Fitting an antibody to a charged patch on a bacterial DUF411 protein

A surface crowded with charges is awkward to grip, because every group that a binder covers must give up its water and find something comparable in exchange. This site on a bacterial DUF411 domain-containing protein is rich in aspartate and glutamate, mixed with arginines and a few nonpolar side chains, and much of it lies in loops.

The target sequence: MVTVYLASLPSVQAAETVDATLYKNPSCRCCDQYAAYLRQYDYEIKVTETPNLRQFKAEHGVPSRLQSCHTMLLDGYVIEGHVPVGVINKLLDERPEIRGVSLPGMPQGSPGMSGQKREPFVIYAITDDEMSIYATD

The starting antibody Fv: VH: QVQLQQSGTELMRPGASVKISCKAFGYTFTFYLMNWMKQRPGQGLDWIGYIYPGPGTTTNNRKFKGKATLTVDRSSSTAYMELSSLTSEDSAVYYCARSTLGNPYFHYWGQGTLVTVSA VL: DIVLTQSPTYLAVSLGQRATISCRASESLNKLRSKQTHWYQQKPGQPPKLLIYRASNLQSGIPARFSGSGSRTDFTLTINPVETDDVATYYCQQSRDYPFTFGSGTKLEIK

Here is the predicted structure of the unmutated complex.
């Protein structure tokens, strides 16, 4: 009688596969809606709460006038605020030498926000030159 | 024009430490990452890690954990790499190279710093 | 770590002909609408020189006789036509995942 022992190999947990990590204040509900919006376009988004979001933005080079309610890191780029997915796709297709992009504030009708869009969204490039437009949506 | 100027050749003994420098010219030092690579004679390249000069944070290849320490001096636009507890395996040319987080490839390189470790 | 295997290790090509260098990755290098493979040329006593970034993009100042192609795990650097200035060692590099890694190199010579 030969008993073959299948030693239980230590289970290798598959590394969590995420496209982006979105950093928000604990109570930001529009941030969660933005994550849901991106998931509809097949982005894998991890949402992480941080009590020190202001410091996080400073560490990632987001100037105060370009800030929004959340900061997302996507493949080395900063995505600040409720940036439409079309602009994210353009960014990933072009991969310019910039820090990232920002839609400052929480404009009415932007992805994850309520209300009707009234003006084109101006999306800024986050560079060492403070006021550079990346796209208008 | 972007230029990276490295410190000169280092002749070292086993067990010592050495700190080599990479001075940056022609760009905003804190906006870009500074990477370090090792190349032993006649061999390929190993990525050691990078430092992000703004916050001073690093990402390191675990192969060099405890061996290489990356720092910056923002006021002089200079990146440093310290190699500790030197052995003959540390004899190599070391390069600095600029990248961004979104574009992790290397267009601008320093000229290289030869480190030779011998008894 | 992602292992990059280059072939051949040594390549001898007649002047004016095509050189083809292969880089095979242990994992897919496709990431978020891009291919995270880059190619470098290195001559003795010099740092590497970027030729191709993200698989197929020609770096500014590099002659059009250099090109790159491939997807997932199989990538190719092509030099056509080969000139005497192309005698060098060629490396692929991946930026798909940390740690970044380089291929072992292909040394190009003229027959």
């Amino acid at each position: 009688m030969v008993t073959v022992y299948l030693a239980s190999l230590p289970s290798v947990q598959a590394a969590e596969t995420v496209d982006a990590t979105l950093y928000k204040n604990p109570s930001c509900r529009c941030c969660d809606q933005y994550a849901a919006y991106l998931r509809q376009y097949d982005y894998e988004i991890k949402v992480t709460e941080t009590p020190n979001l202001r410091q996080f933005k400073a560490e990632h080079g987001v100037p105060s006038r370009l800030q929004s309610c959340h900061t997302m890191l996507l493949d080395g780029y900063v995505i600040e605020g409720h940036v439409p997915v079309g602009v994210i796709n353009k960014l990933l297709d072009e991969r310019p030498e910039i820090r990232g992009v920002s839609l400052p504030g929480m404009p009415q009708g932007s992805p994850g926000m309520s209300g009707q869009k009234r003006e084109p969204f101006v999306i800024y490039a986050i560079t060492d030159d403070e006021m550079s437009i990346y796209a208008t949506d | 024009q972007v230029q990276l100027q490295q410190s000169g050749t280092e002749l070292m003994r086993p067990g010592a430490s050495v700190k080599i420098s990479c001075k940056a010219f022609g760009y905003t030092f804190t906006f870009y990452l500074m990477n370090w690579m090792k190349q032993r004679p006649g061999q390929g390249l190993d990525w050691i890690g990078y430092i992000y000069p703004g916050p001073g944070t690093t990402t390191n290849n675990r192969k060099f954990k405890g061996k290489a320490t990356l720092t910056v001096d923002r006021s002089s636009s200079t990146a440093y790499m310290e190699l500790s507890s030197l052995t003959s395996e540390d004899s190599a040319v070391y390069y600095c190279a600029r990248s961004t987080l979104g574009n992790p490839y290397f267009h601008y390189w320093g000229q290289g710093t030869l480190v030779t470790v011998s008894a | 770590d992602i292992v990059l295997t280059q072939s051949p290790t040594y390549l001898a090509v007649s002047l004016g002909q095509r050189a083809t260098i292969s880089c095979r990755a242990s994992e897919s290098l496709n990431k978020l609408r891009s291919k995270q493979t880059h190619w470098y040329q290195q001559k003795p006593g010099q740092p590497p020189k970027l030729l191709i970034y993200r698989a197929s993009n020609l770096q500014s100042g590099i002659p059009a006789r250099f090109s790159g192609s491939g997807s997932r795990t199989d990538f190719t650097l092509t030099i056509n036509p080969v000139e005497t200035d192309d005698v060098a060692t060629y490396y692929c590099q991946q930026s798909r995942d940390y740690p970044f890694t380089f291929g072992s190199g292909t040394k190009l010579e003229i027959k």

All the structures and binding outcomes here are a model's predictions, and none is a measurement. Numbering runs sequentially along each chain. Antibody residues are marked VH or VL, and unmarked residues belong to the target. Each mutant is built on the best design so far, the working design, and compared with it.

We begin with VL R33M in CDR-L1, where the arginine lies against Asn89 and Leu92 on a target helix and forms a salt bridge with Asp93. The mutant is predicted to bind much more weakly. Methionine keeps no lasting contact with the target, suggesting that a long chain is of little use here without its charged tip.

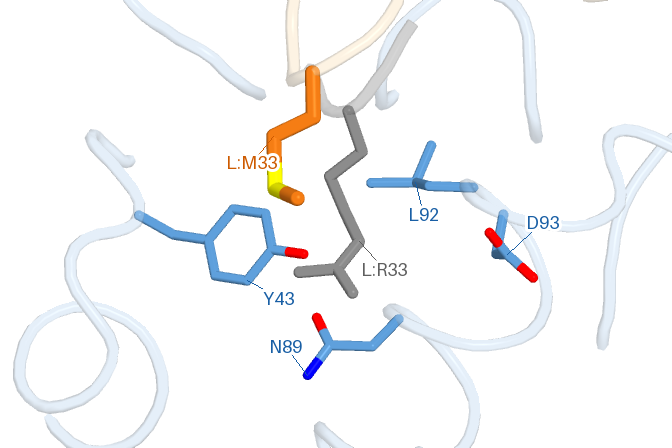
VL R33M near Asn89, Leu92 and Asp93, with the old side chain in gray, the new one in orange and target residues in blue. Dashes in these pictures mark polar contacts in a single prediction; the description keeps to bonds found in a majority of the models.

VH Y52D/G102A changes two loops. VH Tyr52 in CDR-H2 rests on Arg99 and hydrogen bonds to it, while VH Gly102 in CDR-H3 only grazes Asp75, Gly76, Tyr77 and Arg95. Predicted affinity is higher, and the pair enters the working design. The aspartate makes just glancing contact with Glu59 and Arg99, whereas the alanine settles against Gly76 and Tyr77. Its methyl group may fill a small gap, but we cannot divide the credit between the swaps.

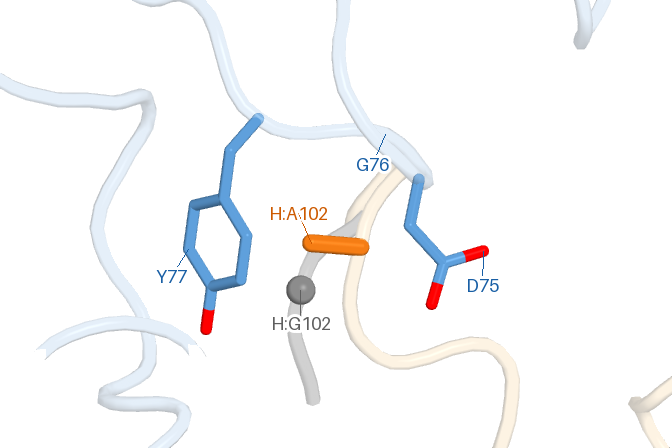
VH G102A beside Asp75, Gly76 and Tyr77.

VH A102H puts a ring in place of that methyl group against Gly76 and Tyr77. It scores far below the working design. Histidine keeps those contacts and hydrogen bonds to the backbone of Gly76 and Ile98, but the pose shifts. VH Thr28 stops resting on Asp128, VH Phe31 leaves Thr127, and VH Asn103 loses its hydrogen bond to Tyr77. The ring apparently fits only by displacing the antibody.

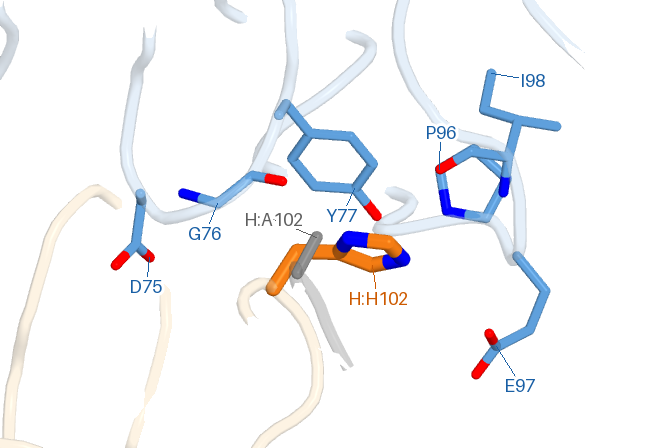
VH A102H with Gly76, Tyr77 and Ile98.

In VH L101S with VL L32M, the CDR-H3 leucine being replaced touches Gly76. The CDR-L1 leucine lies on Asp19 and Asp75, and its backbone hydrogen bonds to Arg95. The pair is predicted to be tolerated, with no real gain, and is not kept. Serine still touches Gly76, and methionine retains the old contacts while reaching Tyr43 and Leu74. Both swaps could be neutral, or one could offset the other.

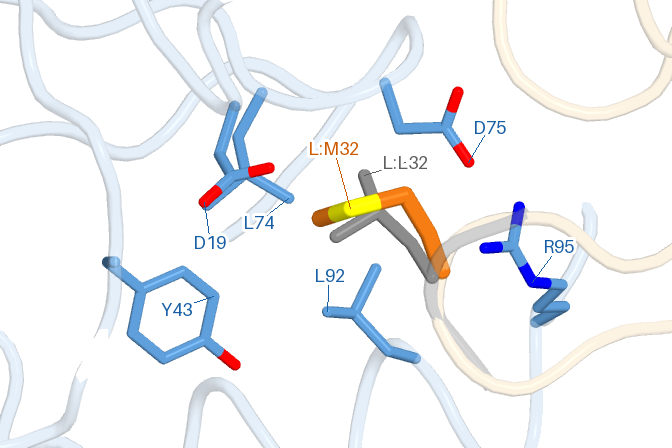
VL L32M among Asp19, Tyr43, Leu74, Asp75 and Arg95.

VH L101W exchanges the same leucine over Gly76 for tryptophan. This mutant is predicted to bind more tightly and becomes the working design. The indole stays on Gly76 and extends to Arg99. A broad aromatic face suits both the exposed backbone of a glycine and the flat, positive end of an arginine, which probably explains the gain.

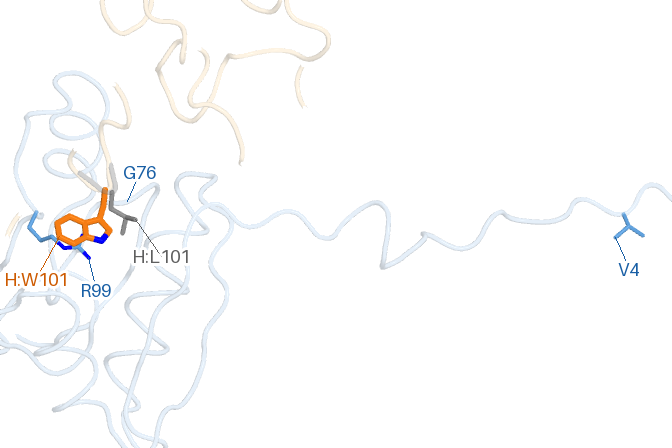
VH L101W with Gly76 and Arg99.

VH F31R with VL S34E introduces charges in both chains. VH Phe31 in CDR-H1 covers Arg99, Thr127 and Asp128, and VL Ser34 in CDR-L1 sits against Arg95 and hydrogen bonds to it. Predicted affinity is far lower. The new arginine forms a salt bridge with Asp128 but abandons Arg99 and Thr127, and the glutamate touches Arg95 without bonding to it. VH Arg98 gains a salt bridge with Glu97, yet VL Lys31 loosens from Asp75, and the hydrogen bonds from VH Asn103 to Tyr77 and from VL Leu32 to Arg95 disappear. The added charge pairs seem a poor trade for the lost fit, though either swap could be responsible.

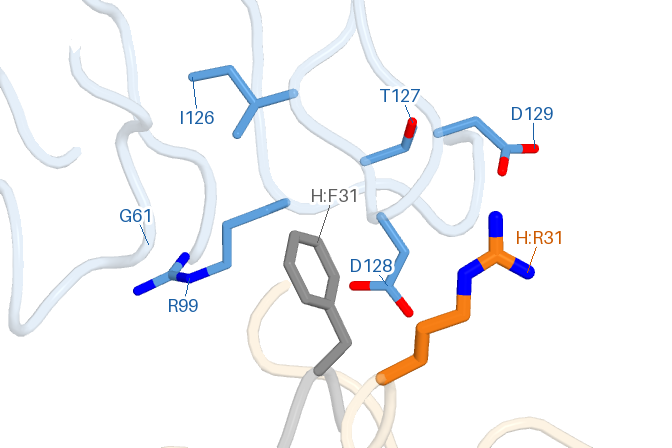
VH F31R near Arg99, Thr127 and Asp128.

VH T28I/Y105G replaces a CDR-H1 threonine that touches and hydrogen bonds to Asp128, along with a CDR-H3 tyrosine that merely brushes Glu97. The combination is predicted to be severely damaging. Isoleucine touches Asp128 but cannot bond to it, and glycine remains at the fringe of Glu97. VH Asn103 also loses its bonds to Tyr77 and the Pro96 backbone. Perhaps the tyrosine braces CDR-H3, but its removal is not tested alone.

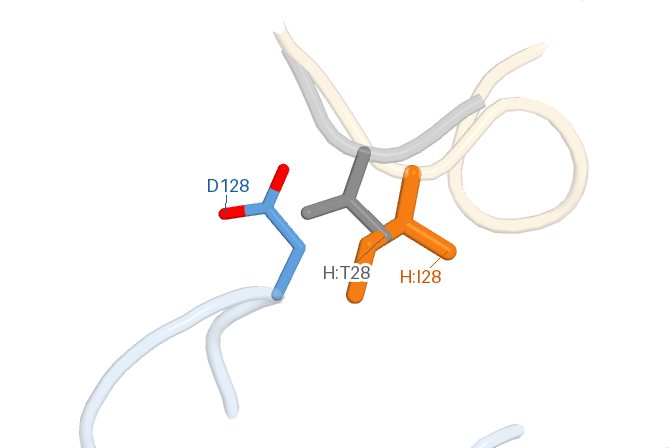
VH T28I beside Asp128.

VH H107Q alters a CDR-H3 residue with no persistent target contact. Predicted affinity is essentially unchanged, and the histidine stays. Glutamine makes no lasting contact either, as one might expect for a position away from the interface.

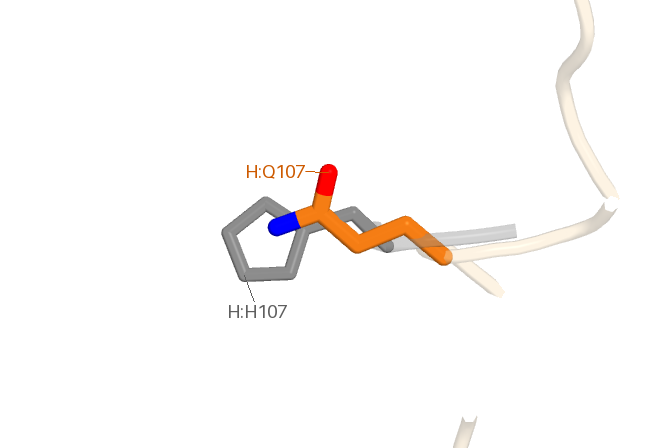
VH H107Q, with no target residue near enough to draw.

VL L32F returns to the leucine that lies on Asp19 and Asp75 and bonds through its backbone to Arg95. The mutant scores well below the working design, a large drop. Phenylalanine keeps both aspartate contacts and reaches Leu92, but the backbone bond is lost and VL Arg33 comes away from Leu92. The rigid ring probably crowds its neighbor and moves the loop, where flexible methionine could adapt.

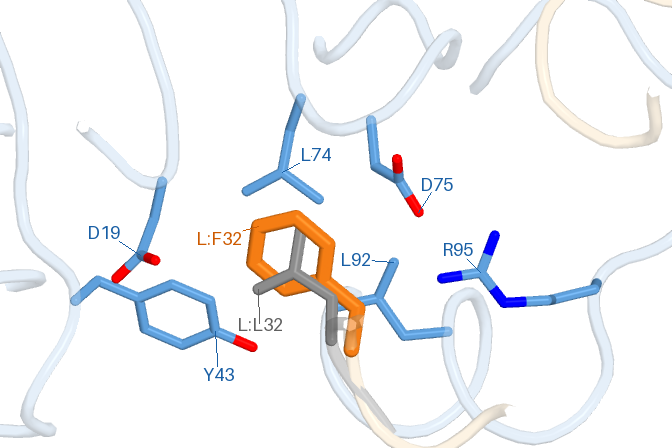
VL L32F among Asp19, Asp75, Leu92 and Arg95.

VL R33N substitutes a short amide for the arginine that spans Asn89, Leu92 and Asp93. Binding is predicted to be much weaker. Asparagine only skims Asp93, and the backbone bond from VL Leu32 to Arg95 goes too. Polarity alone seems unable to replace the arginine's reach and charge.

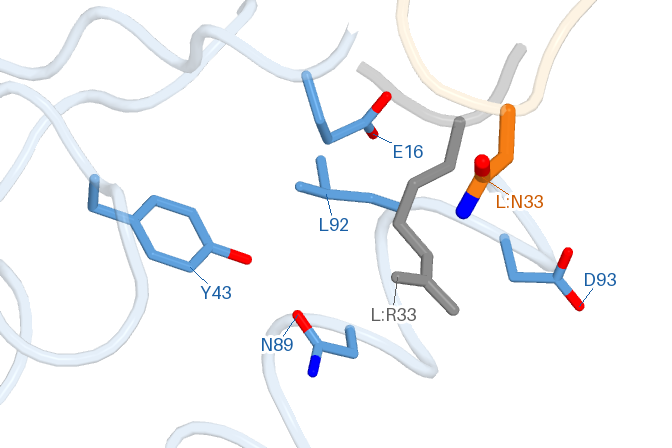
VL R33N near Asn89, Leu92 and Asp93.

With VH A102P, proline takes over from the alanine against Gly76 and Tyr77. The swap is predicted to be highly damaging. Both contacts survive, and the only one lost is between VH Thr100 and Glu97, which hardly explains so large an effect. Proline's extra bulk or its constrained backbone may strain the loop.

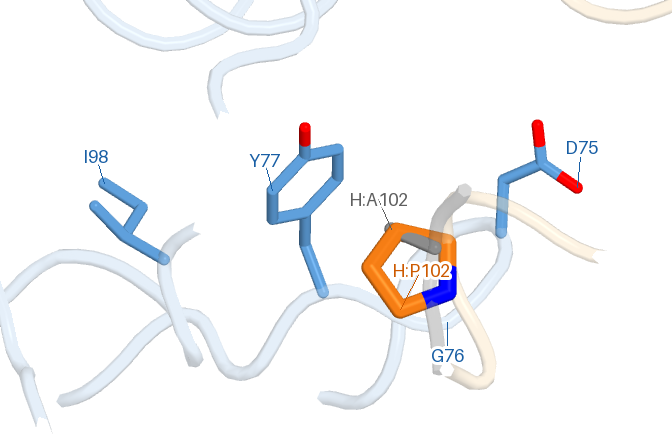
VH A102P beside Gly76 and Tyr77.

VH A102I offers Gly76 and Tyr77 a branched hydrophobic group instead of the alanine methyl. Predicted affinity falls sharply. The model cannot place this antibody reliably, so there are no contacts to interpret, although crowding would be consistent with the histidine and proline mutants.

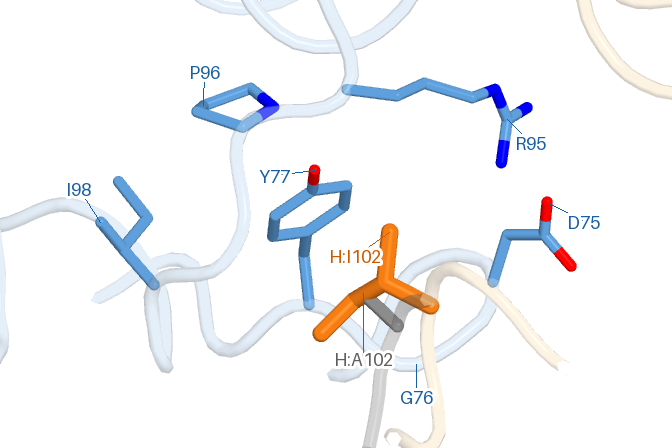
VH A102I with Gly76, Tyr77 and neighboring target residues.

VL R33S puts a small hydroxyl side chain where arginine meets Asn89, Leu92 and Asp93. It scores far below the working design, and its docked position is uncertain. Serine, like methionine and asparagine, lacks a positive charge, which points to the Asp93 salt bridge as an anchor.

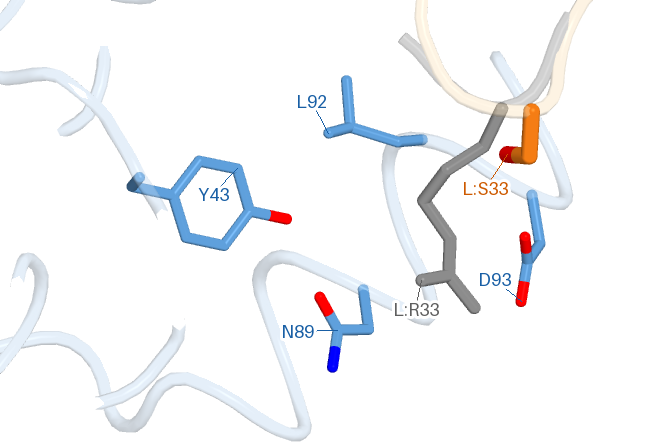
VL R33S laid onto the earlier design's pose, near Asn89, Leu92 and Asp93.

VH N103T changes the CDR-H3 asparagine that touches Glu97 and hydrogen bonds to Tyr77 and the backbone of Arg95 and Pro96. The mutant is predicted to bind far more weakly. No dependable structure of the complex emerges, but a shorter, branched side chain would presumably struggle to reproduce the amide's bonds.

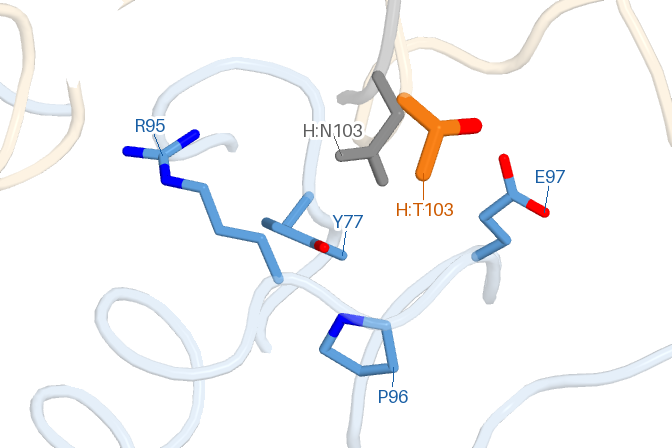
VH N103T laid onto the earlier design's pose, beside Tyr77, Arg95, Pro96 and Glu97.

VH A102M brings a long, flexible chain to the alanine's place on Gly76 and Tyr77. Predicted affinity is much lower. Methionine holds those contacts and adds Arg99, but VH Asn103 loses its bonds to Tyr77 and the Pro96 backbone. Even a pliable side chain seems too large to fit without disturbing the next residue.

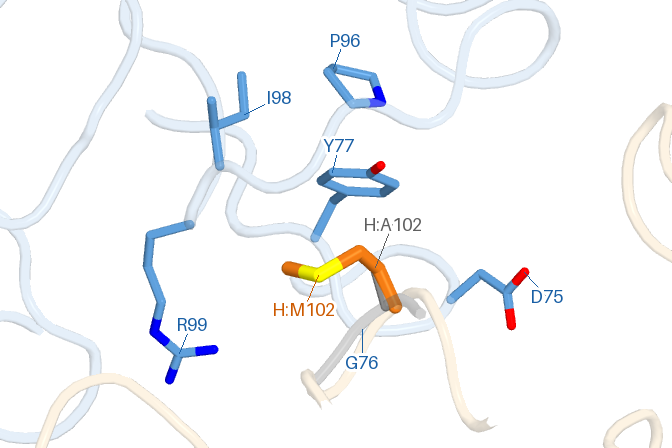
VH A102M with Gly76, Tyr77, Pro96 and Arg99.

VH T100L replaces a CDR-H3 threonine that leans on Glu97. The swap is predicted to be advantageous and joins the working design. Leucine touches Ile98 as well as Glu97, while VL Arg54 in CDR-L2 gains a hydrogen bond to the Arg95 backbone and sheds a close approach between their positive charges. The added nonpolar contact and eased repulsion likely account for the gain. VH Asn103 gives up its bond to Tyr77, so that bond appears dispensable.

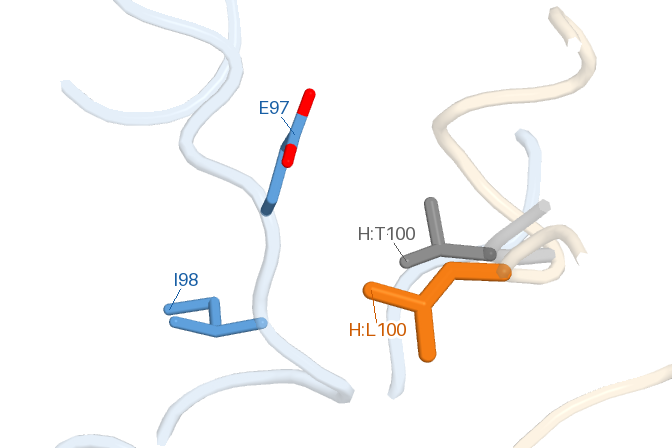
VH T100L beside Glu97 and Ile98.

VH N103I removes the amide that still bonds to the backbone of Arg95 and Pro96 and touches Glu97. This mutant is predicted to bind more weakly. Isoleucine keeps only the Glu97 contact, VH Tyr105 loses a hydrogen bond it has by now formed with Glu97, and the charges of VL Arg54 and Arg95 draw close again. Together with the threonine mutant, this suggests that the amide's hold on the target backbone matters.

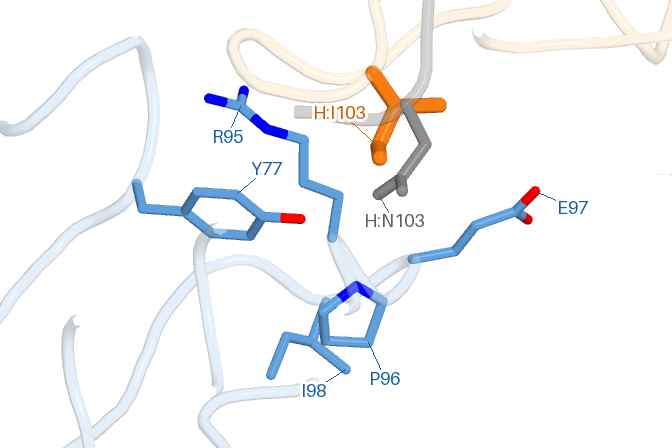
VH N103I with Arg95, Pro96 and Glu97.

The best design overall carries VH Y52D/T100L/L101W/G102A with an unchanged VL. It is predicted to bind much more tightly than the starting antibody, and its interface is modelled with confidence.

Its sequences: VH: QVQLQQSGTELMRPGASVKISCKAFGYTFTFYLMNWMKQRPGQGLDWIGYIDPGPGTTTNNRKFKGKATLTVDRSSSTAYMELSSLTSEDSAVYYCARSLWANPYFHYWGQGTLVTVSA VL: DIVLTQSPTYLAVSLGQRATISCRASESLNKLRSKQTHWYQQKPGQPPKLLIYRASNLQSGIPARFSGSGSRTDFTLTINPVETDDVATYYCQQSRDYPFTFGSGTKLEIK

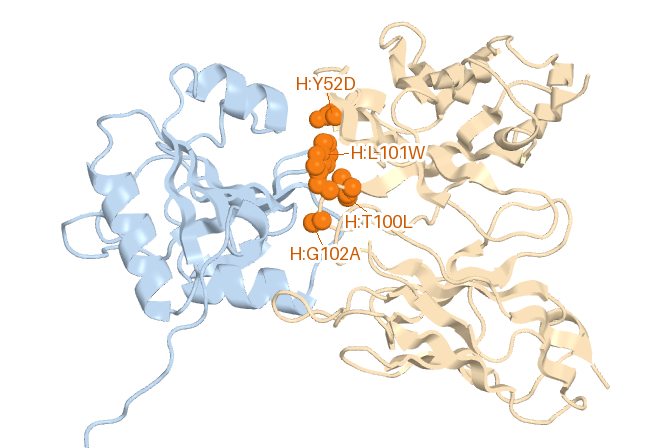
The final complex, with the target in pale blue, the antibody in pale orange and the side chains that differ from the start as orange spheres.

For this target, the predictions favor a CDR-H3 whose side chains are closely matched to their places: leucine at VH 100 against Glu97 and Ile98, a broad aromatic at VH 101 across Gly76 and Arg99, a residue as small as alanine at VH 102 against Gly76 and Tyr77, and asparagine at VH 103 to bond with the backbone of Arg95 and Pro96. In CDR-L1 they favor arginine at VL 33 for Asp93, and leucine or perhaps methionine at VL 32, with its backbone bond to Arg95 intact. VH Thr28, VH Phe31, VH Tyr105 and VL Ser34 are prudent to keep, though they are changed only in pairs, and VH 107 accepts glutamine as readily as histidine.

The predictions argue against bulk or proline at VH 102, branched replacements at VH 103, phenylalanine at VL 32 and a neutral residue at VL 33. Despite all the charge on this surface, they reward new contacts chiefly where a nonpolar side chain fits without dislodging the bonds to Asp93 and the target backbone.